Design review of a nanobody against a bacterial NIPSNAP domain-containing protein

The starting design was a 120-residue nanobody that sat with its CDR3 along a strand of the target, a bacterial NIPSNAP domain-containing protein, while its other CDRs and framework covered a neighbouring helix and loop.

Starting design: QWQLVESGGGLVQAGGSLRLSCTASGFTSDTEFEGWYRQTAGNEREWVALILGSGATLYADSVKGRFTISRDNAKNTVYLQMNSLKPEDTAVYYCTALVQPSENYLRQYWGQGTPVTVSS

Target: MPTVQLRRYEIEDGQMDVFLPYWKKLIEQREKFGFRVVFAYVDETNNDIVWAVEHDGDFAAAEAEYFHSSERAAALIGAPLVMKGIKVGMASRVV

Folding the sequences together gives this model.
Amino acid sequence: MPTVQLRRYEIEDGQMDVFLPYWKKLIEQREKFGFRVVFAYVDETNNDIVWAVEHDGDFAAAEAEYFHSSERAAALIGAPLVMKGIKVGMASRVV
Amino acid sequence: QWQLVESGGGLVQAGGSLRLSCTASGFTSDTEFEGWYRQTAGNEREWVALILGSGATLYADSVKGRFTISRDNAKNTVYLQMNSLKPEDTAVYYCTALVQPSENYLRQYWGQGTPVTVSS
């Protein structure tokens, strides 16, 4: 079964439209390392983006490779740091 | 409580240099990245430089070759060396850090800002 990671990004008020293009650019690079987006939603009530990624292989090793990659570094160029915080957790599918 | 304090700003003539410092105080934590942004009146904060956990450094095109970001882990301090300053570098400079205070949570912190004025 693929390993799944759940991510919640808490965004500064009024800044979701600024953040989303950068988020999409970053996930495009993450996908090159074998990750797949399971779902992604803006939680309009709490002004968060909630999303999950999965990986069939060694999740931790793939994440470390992505984290140290030139692809990720390039995608961080000009990053609009409009998030207050990030919650990350490992997840299991229940349905 | 985690705090970032900038210092080193001021008035300088074009062509001059300044060194900004950003010292973190509070609980010892790993950082995902640290960096500098700047803001002029009426504009959004503009990215200047980042230093990543890997040690990699990234710069905005407008400052590349003139500015250098570095970190002294013993002093818990990030520096921005600004050389060959131009009037368009005039701004309030903010340091920032994405800090991991607990295993599954990261928080973005900002300093209060340090003004830099470059006269022509």

All structures and binding outcomes here were computed, and none was measured. Residues are numbered sequentially along each chain, without an antibody scheme.

In CDR3, Asn104, Leu106 and Gln108 formed backbone hydrogen bonds with the backbone of target Val88, Ile86 and Lys84, respectively. Binder Tyr105 lay over that strand and hydrogen-bonded to target Glu10. Binder Phe33, Tyr37 and Trp110 gathered around target Leu81, while binder Trp47, Leu52 and Leu58 lined the target stretch from Ala73 to Gly78. Glu32 in CDR1 made a salt bridge with target Arg72.

The first mutant carried Q108Y in CDR3. For binding to the target, it was predicted to be severely detrimental. Gln108 had bonded to target Lys84 through its backbone, which tyrosine could also do, yet the mutant could not be placed reliably. The ring may have been too bulky for this end of the strand.

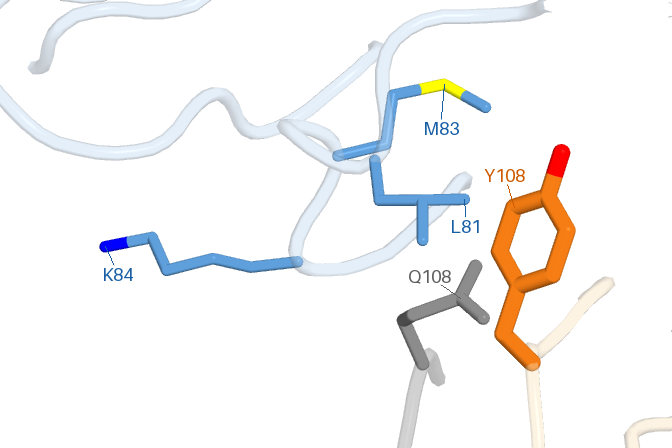
Q108Y is shown near target Leu81, Met83 and Lys84, with the old side chain gray, the new one orange and target residues blue. Only one of the repeated predictions is pictured each time, with dashes for its possible hydrogen bonds; only those that persist from model to model count as bonds in the text.

L50G with L106W, compared with the running best, produced far looser predicted binding. Binder Leu50 had only grazed target Leu76, whereas Leu106 had both bonded to and rested against target Ile86. No dependable complex emerged, and the side chain lost from CDR2 could not be separated from the bulk added to CDR3.

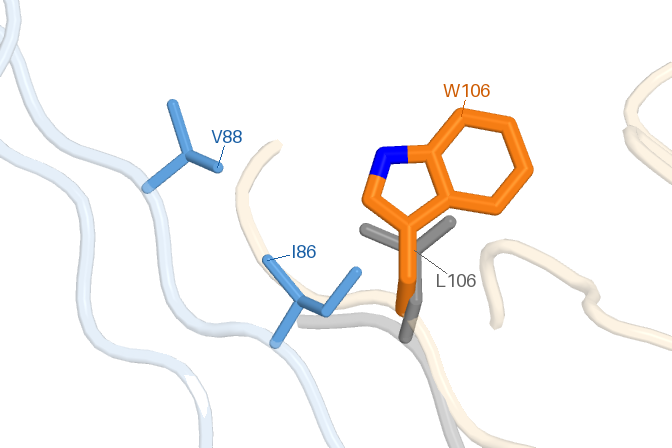
L106W is shown with target Ile86 and Val88.

Y105V with L106W was expected to weaken binding greatly, and the binder's position became uncertain. Valine lacks both the hydroxyl that had reached target Glu10 and the ring that had covered target Gly85 to Lys87. That loss was a plausible cause, but so was the accompanying tryptophan.

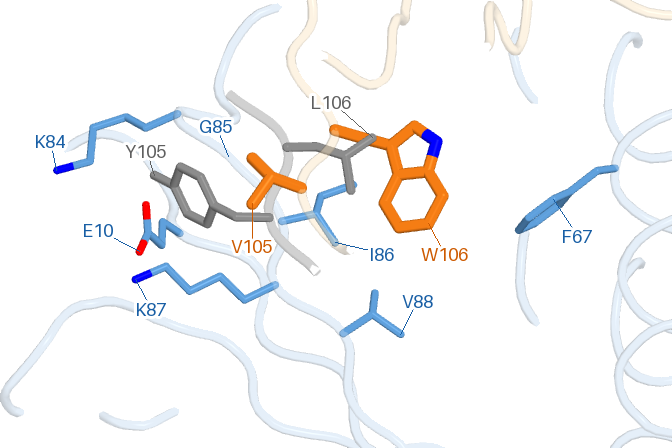
Y105V and L106W are shown with target Glu10, Phe67 and the strand from Lys84 to Val88.

With F33M and N104W in place, the binder fell far below the running best in the prediction, with no trustworthy docking. A flexible chain replaced the ring against target Leu81, and a large aromatic replaced the small polar residue paired with target Val88. Either could have been responsible.

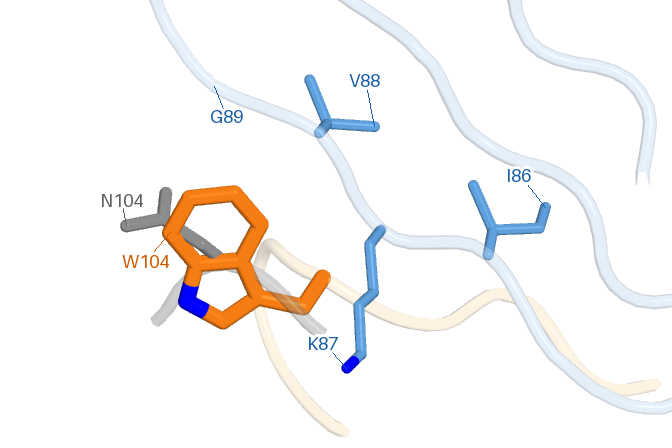
N104W is shown beside target Ile86, Lys87, Val88 and Gly89.

N104M alone was computed to be highly detrimental to binding. The backbone bond from Asn104 to target Val88 gave way to a complex too uncertain to interpret. The side chain therefore seemed to matter despite that bond being a main-chain one, perhaps because asparagine helped shape CDR3.

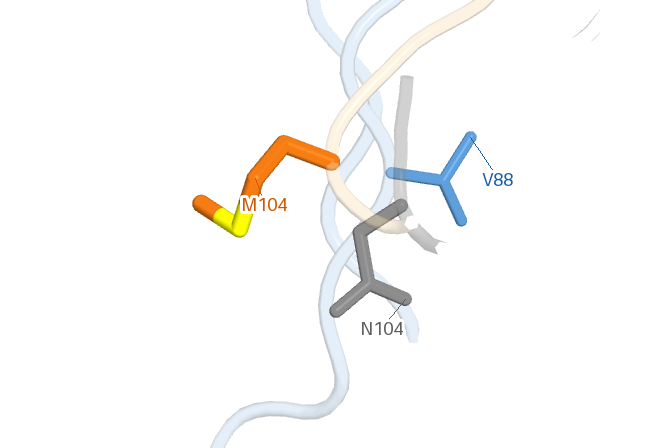
N104M is shown near target Val88, with the mutant laid onto the earlier design's pose.

E32D with A56V produced tighter predicted binding than the running best. Binder Asp32 kept the salt bridge to target Arg72, and position 56 in CDR2 had no persistent target contact as either alanine or valine. The shorter acid may have held the bridge with less flexibility, or valine may have steadied CDR2, but neither was tested alone. Both mutations were carried forward.

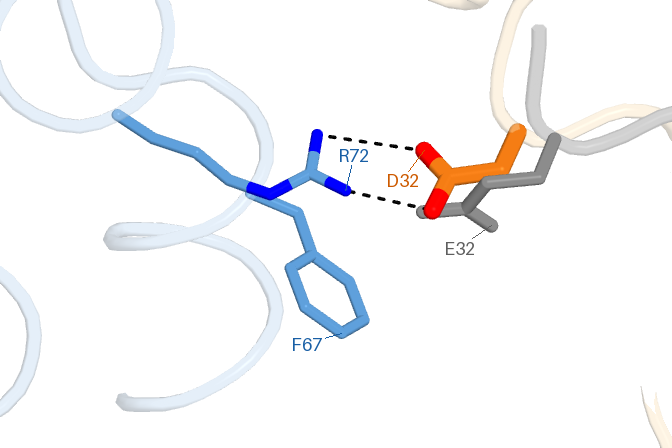
E32D is shown with target Phe67 and Arg72.

F33M with L52E was expected to weaken binding sharply, and it yielded no reliable arrangement. Binder Leu52 had leaned on target Ala73 and Leu76, a nonpolar patch likely to suit a carboxylate poorly. The ring against target Leu81 was also removed again, so the cause remained ambiguous.

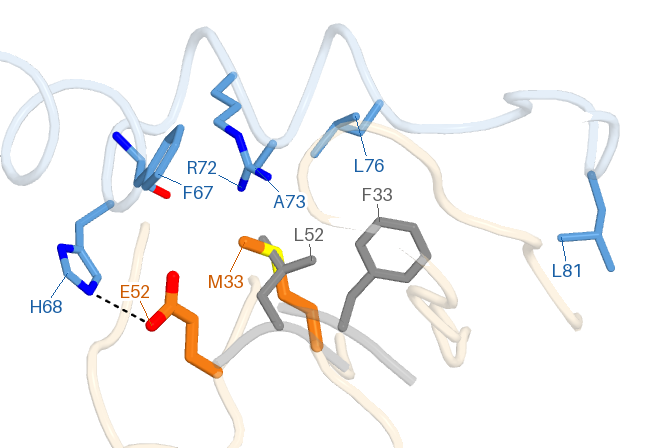
L52E and F33M are shown with target residues including Arg72, Ala73, Leu76 and Leu81.

With G53P in CDR2, the binder was predicted to underperform the running best by a wide margin. Gly53 had made no lasting target contact, yet the mutant had no well-defined place on the target. Proline restricts the backbone and may have distorted the loop carrying binder Leu52.

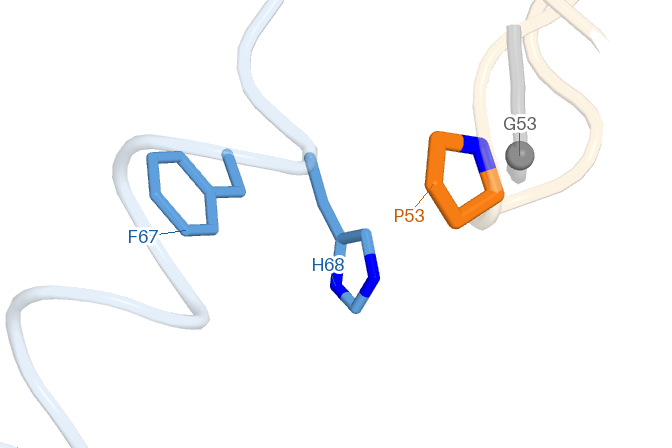
G53P is shown near target Phe67 and His68.

For modelled binding, T28I in CDR1 was detrimental. Neither the polar threonine nor the hydrophobic isoleucine touched the target consistently, so the contacts did not explain the decline.

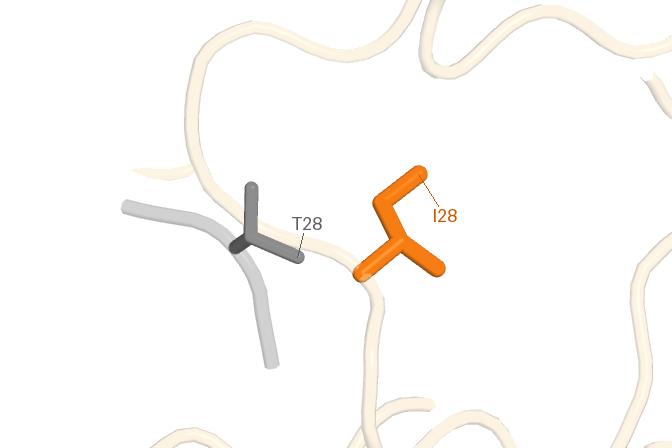
T28I is shown with the old binder laid onto the new pose and no target residue close enough to draw.

N104G, set against the running best, produced much looser computed binding. The binder shifted to a different pose, and Gly104 merely brushed target Ile86 where Asn104 had bonded to target Val88. Glycine's extra freedom may have made the strand pairing harder to hold.

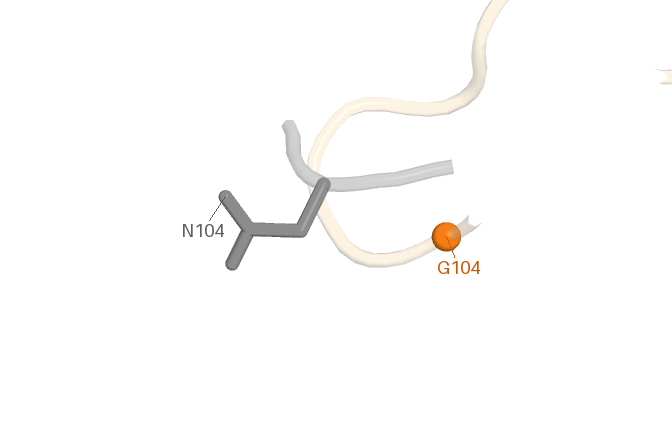
N104G is shown with the old binder laid onto the new pose and no target residue within drawing range.

L50I with L106M was expected to weaken binding severely. Both mutations kept hydrophobic character, one at the faint contact with target Leu76 and the other against target Ile86, but the complex could no longer be modelled with confidence. Side-chain shape apparently mattered at one or both positions.

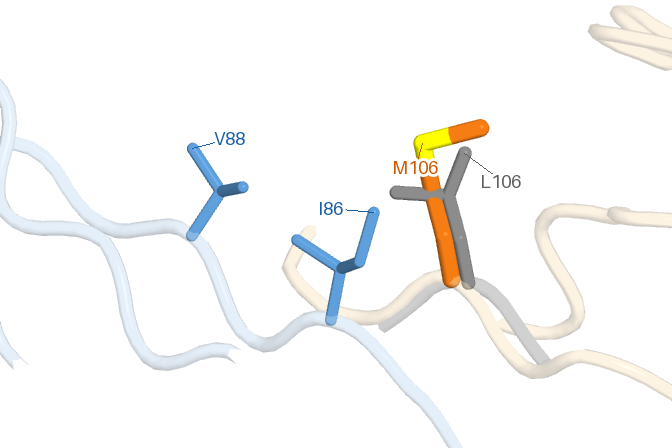
L106M is shown with target Ile86 and Val88.

With L52V and T96L in place, the binder trailed far behind the running best in predicted binding, and its placement was unresolved. Valine may have been too short to reach target Ala73 and Leu76. Alternatively, leucine may have crowded target Leu81, which binder Thr96 had only skimmed.

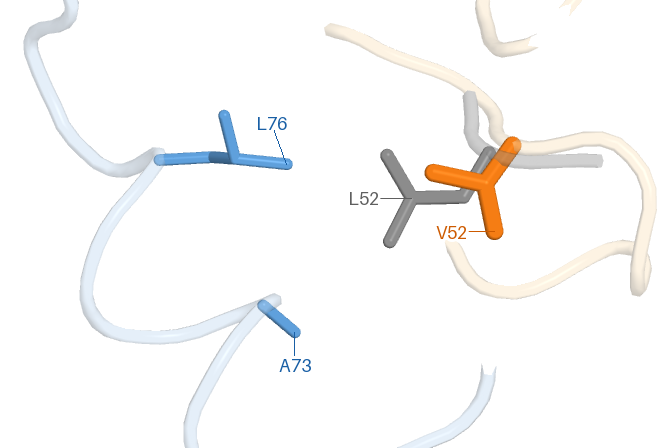
L52V is shown near target Ala73 and Leu76, with the mutant laid onto the earlier design's pose.

D32G was predicted to be strongly detrimental to binding. It removed the carboxylate paired with target Arg72 and left no credible pose. As a single mutation, it suggested that the salt bridge was important, although glycine could also have loosened CDR1.

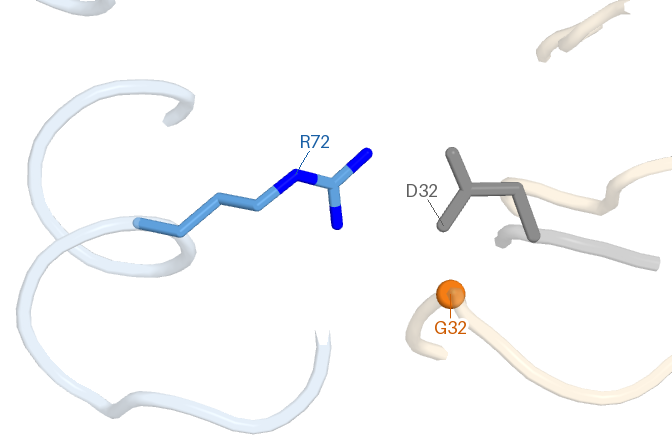
D32G is shown with target Arg72.

P101E in CDR3, compared with the running best, produced far tighter predicted binding. Neither proline nor glutamate held a steady contact with the target, but binder Gln108 now packed against target Lys84 in addition to their backbone bond. The benefit was probably indirect, with release of the proline constraint perhaps letting CDR3 settle along the strand. This mutation was carried forward.

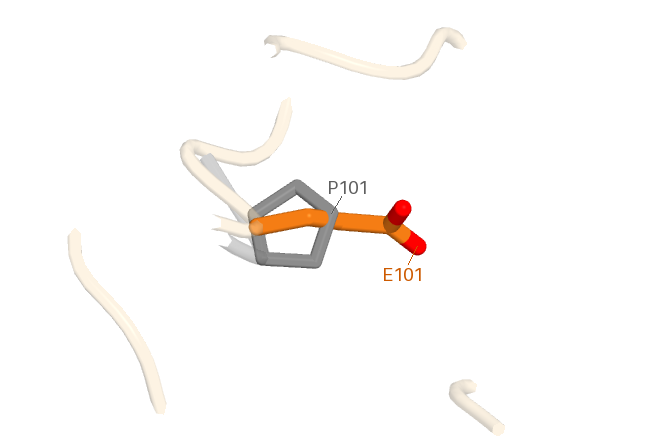
P101E is shown with no target residue near enough to draw.

N104G with L106Y was expected to weaken binding. The backbone bonds to target Val88 and Ile86 survived, but Tyr106 lacked leucine's packing against Ile86, and binder Tyr105 lost its packing against target Glu10 and Gly85. Glycine could thus keep the pairing in this setting, and the cost seemed to lie in poorer side-chain fit, which either mutation could have caused.

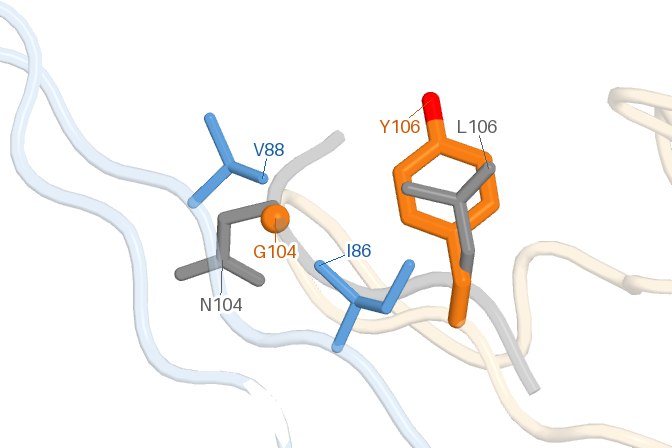
L106Y and N104G are shown with target Ile86 and Val88.

With F33L in place, the binder roughly matched the running best in predicted binding. Leucine rested against target Leu81 as phenylalanine had, suggesting that this hydrophobic contact did not require an aromatic ring. The mutation was not kept.

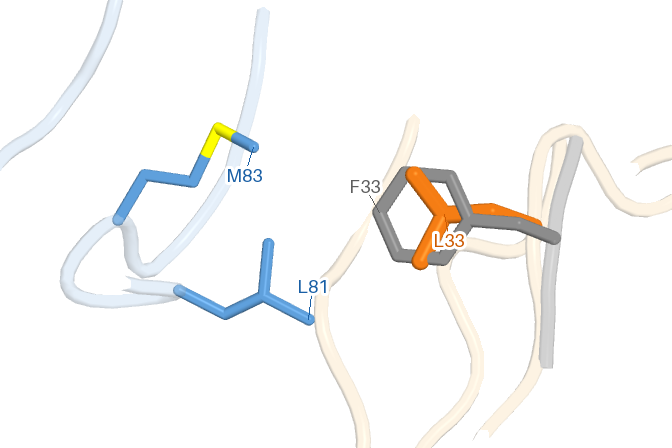
F33L is shown with target Leu81 and Met83.

The best design overall carried E32D, A56V and P101E. It was predicted to bind far better than the starting design, with a confidently modelled interface.

Final design: QWQLVESGGGLVQAGGSLRLSCTASGFTSDTDFEGWYRQTAGNEREWVALILGSGVTLYADSVKGRFTISRDNAKNTVYLQMNSLKPEDTAVYYCTALVQESENYLRQYWGQGTPVTVSS

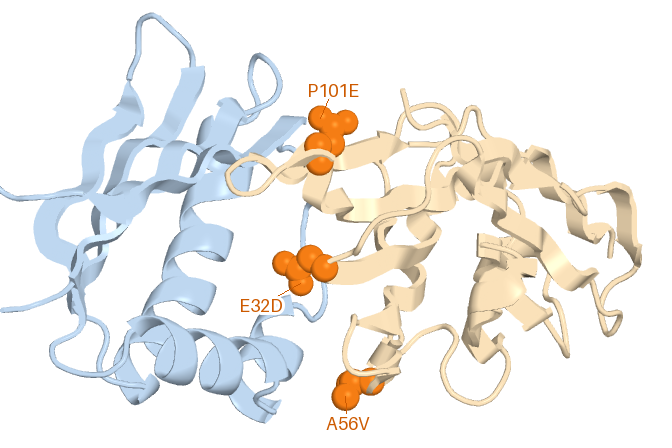
The final complex is shown with the target pale blue, the binder pale orange and the side chains changed by E32D, A56V and P101E as orange spheres.

The predictions favored a binder whose CDR3 paired with the target strand from Lys84 to Val88, using Asn104, Leu106 and Gln108, with Tyr105 reaching target Glu10. They favored an acid at binder position 32 opposite target Arg72, and a hydrophobic surround for target Leu81, made of Tyr37, Trp110 and either phenylalanine or leucine at 33. The best design also had Leu52 and Leu58 on the target helix, Trp47 on the following loop and Leu98 against target Met83. Its improvements preserved the existing contacts and came from glutamate replacing proline at 101 and from Asp32 together with Val56.

The predictions disfavored tyrosine at binder position 108, methionine or glycine at 104, glycine at 32, proline at 53 and isoleucine at 28. Every mutant altering binder Leu50, Leu52, Thr96, Tyr105 or Leu106 also fared worse, but each carried a second mutation, so keeping those residues is a reasonable default whose individual value remains untested.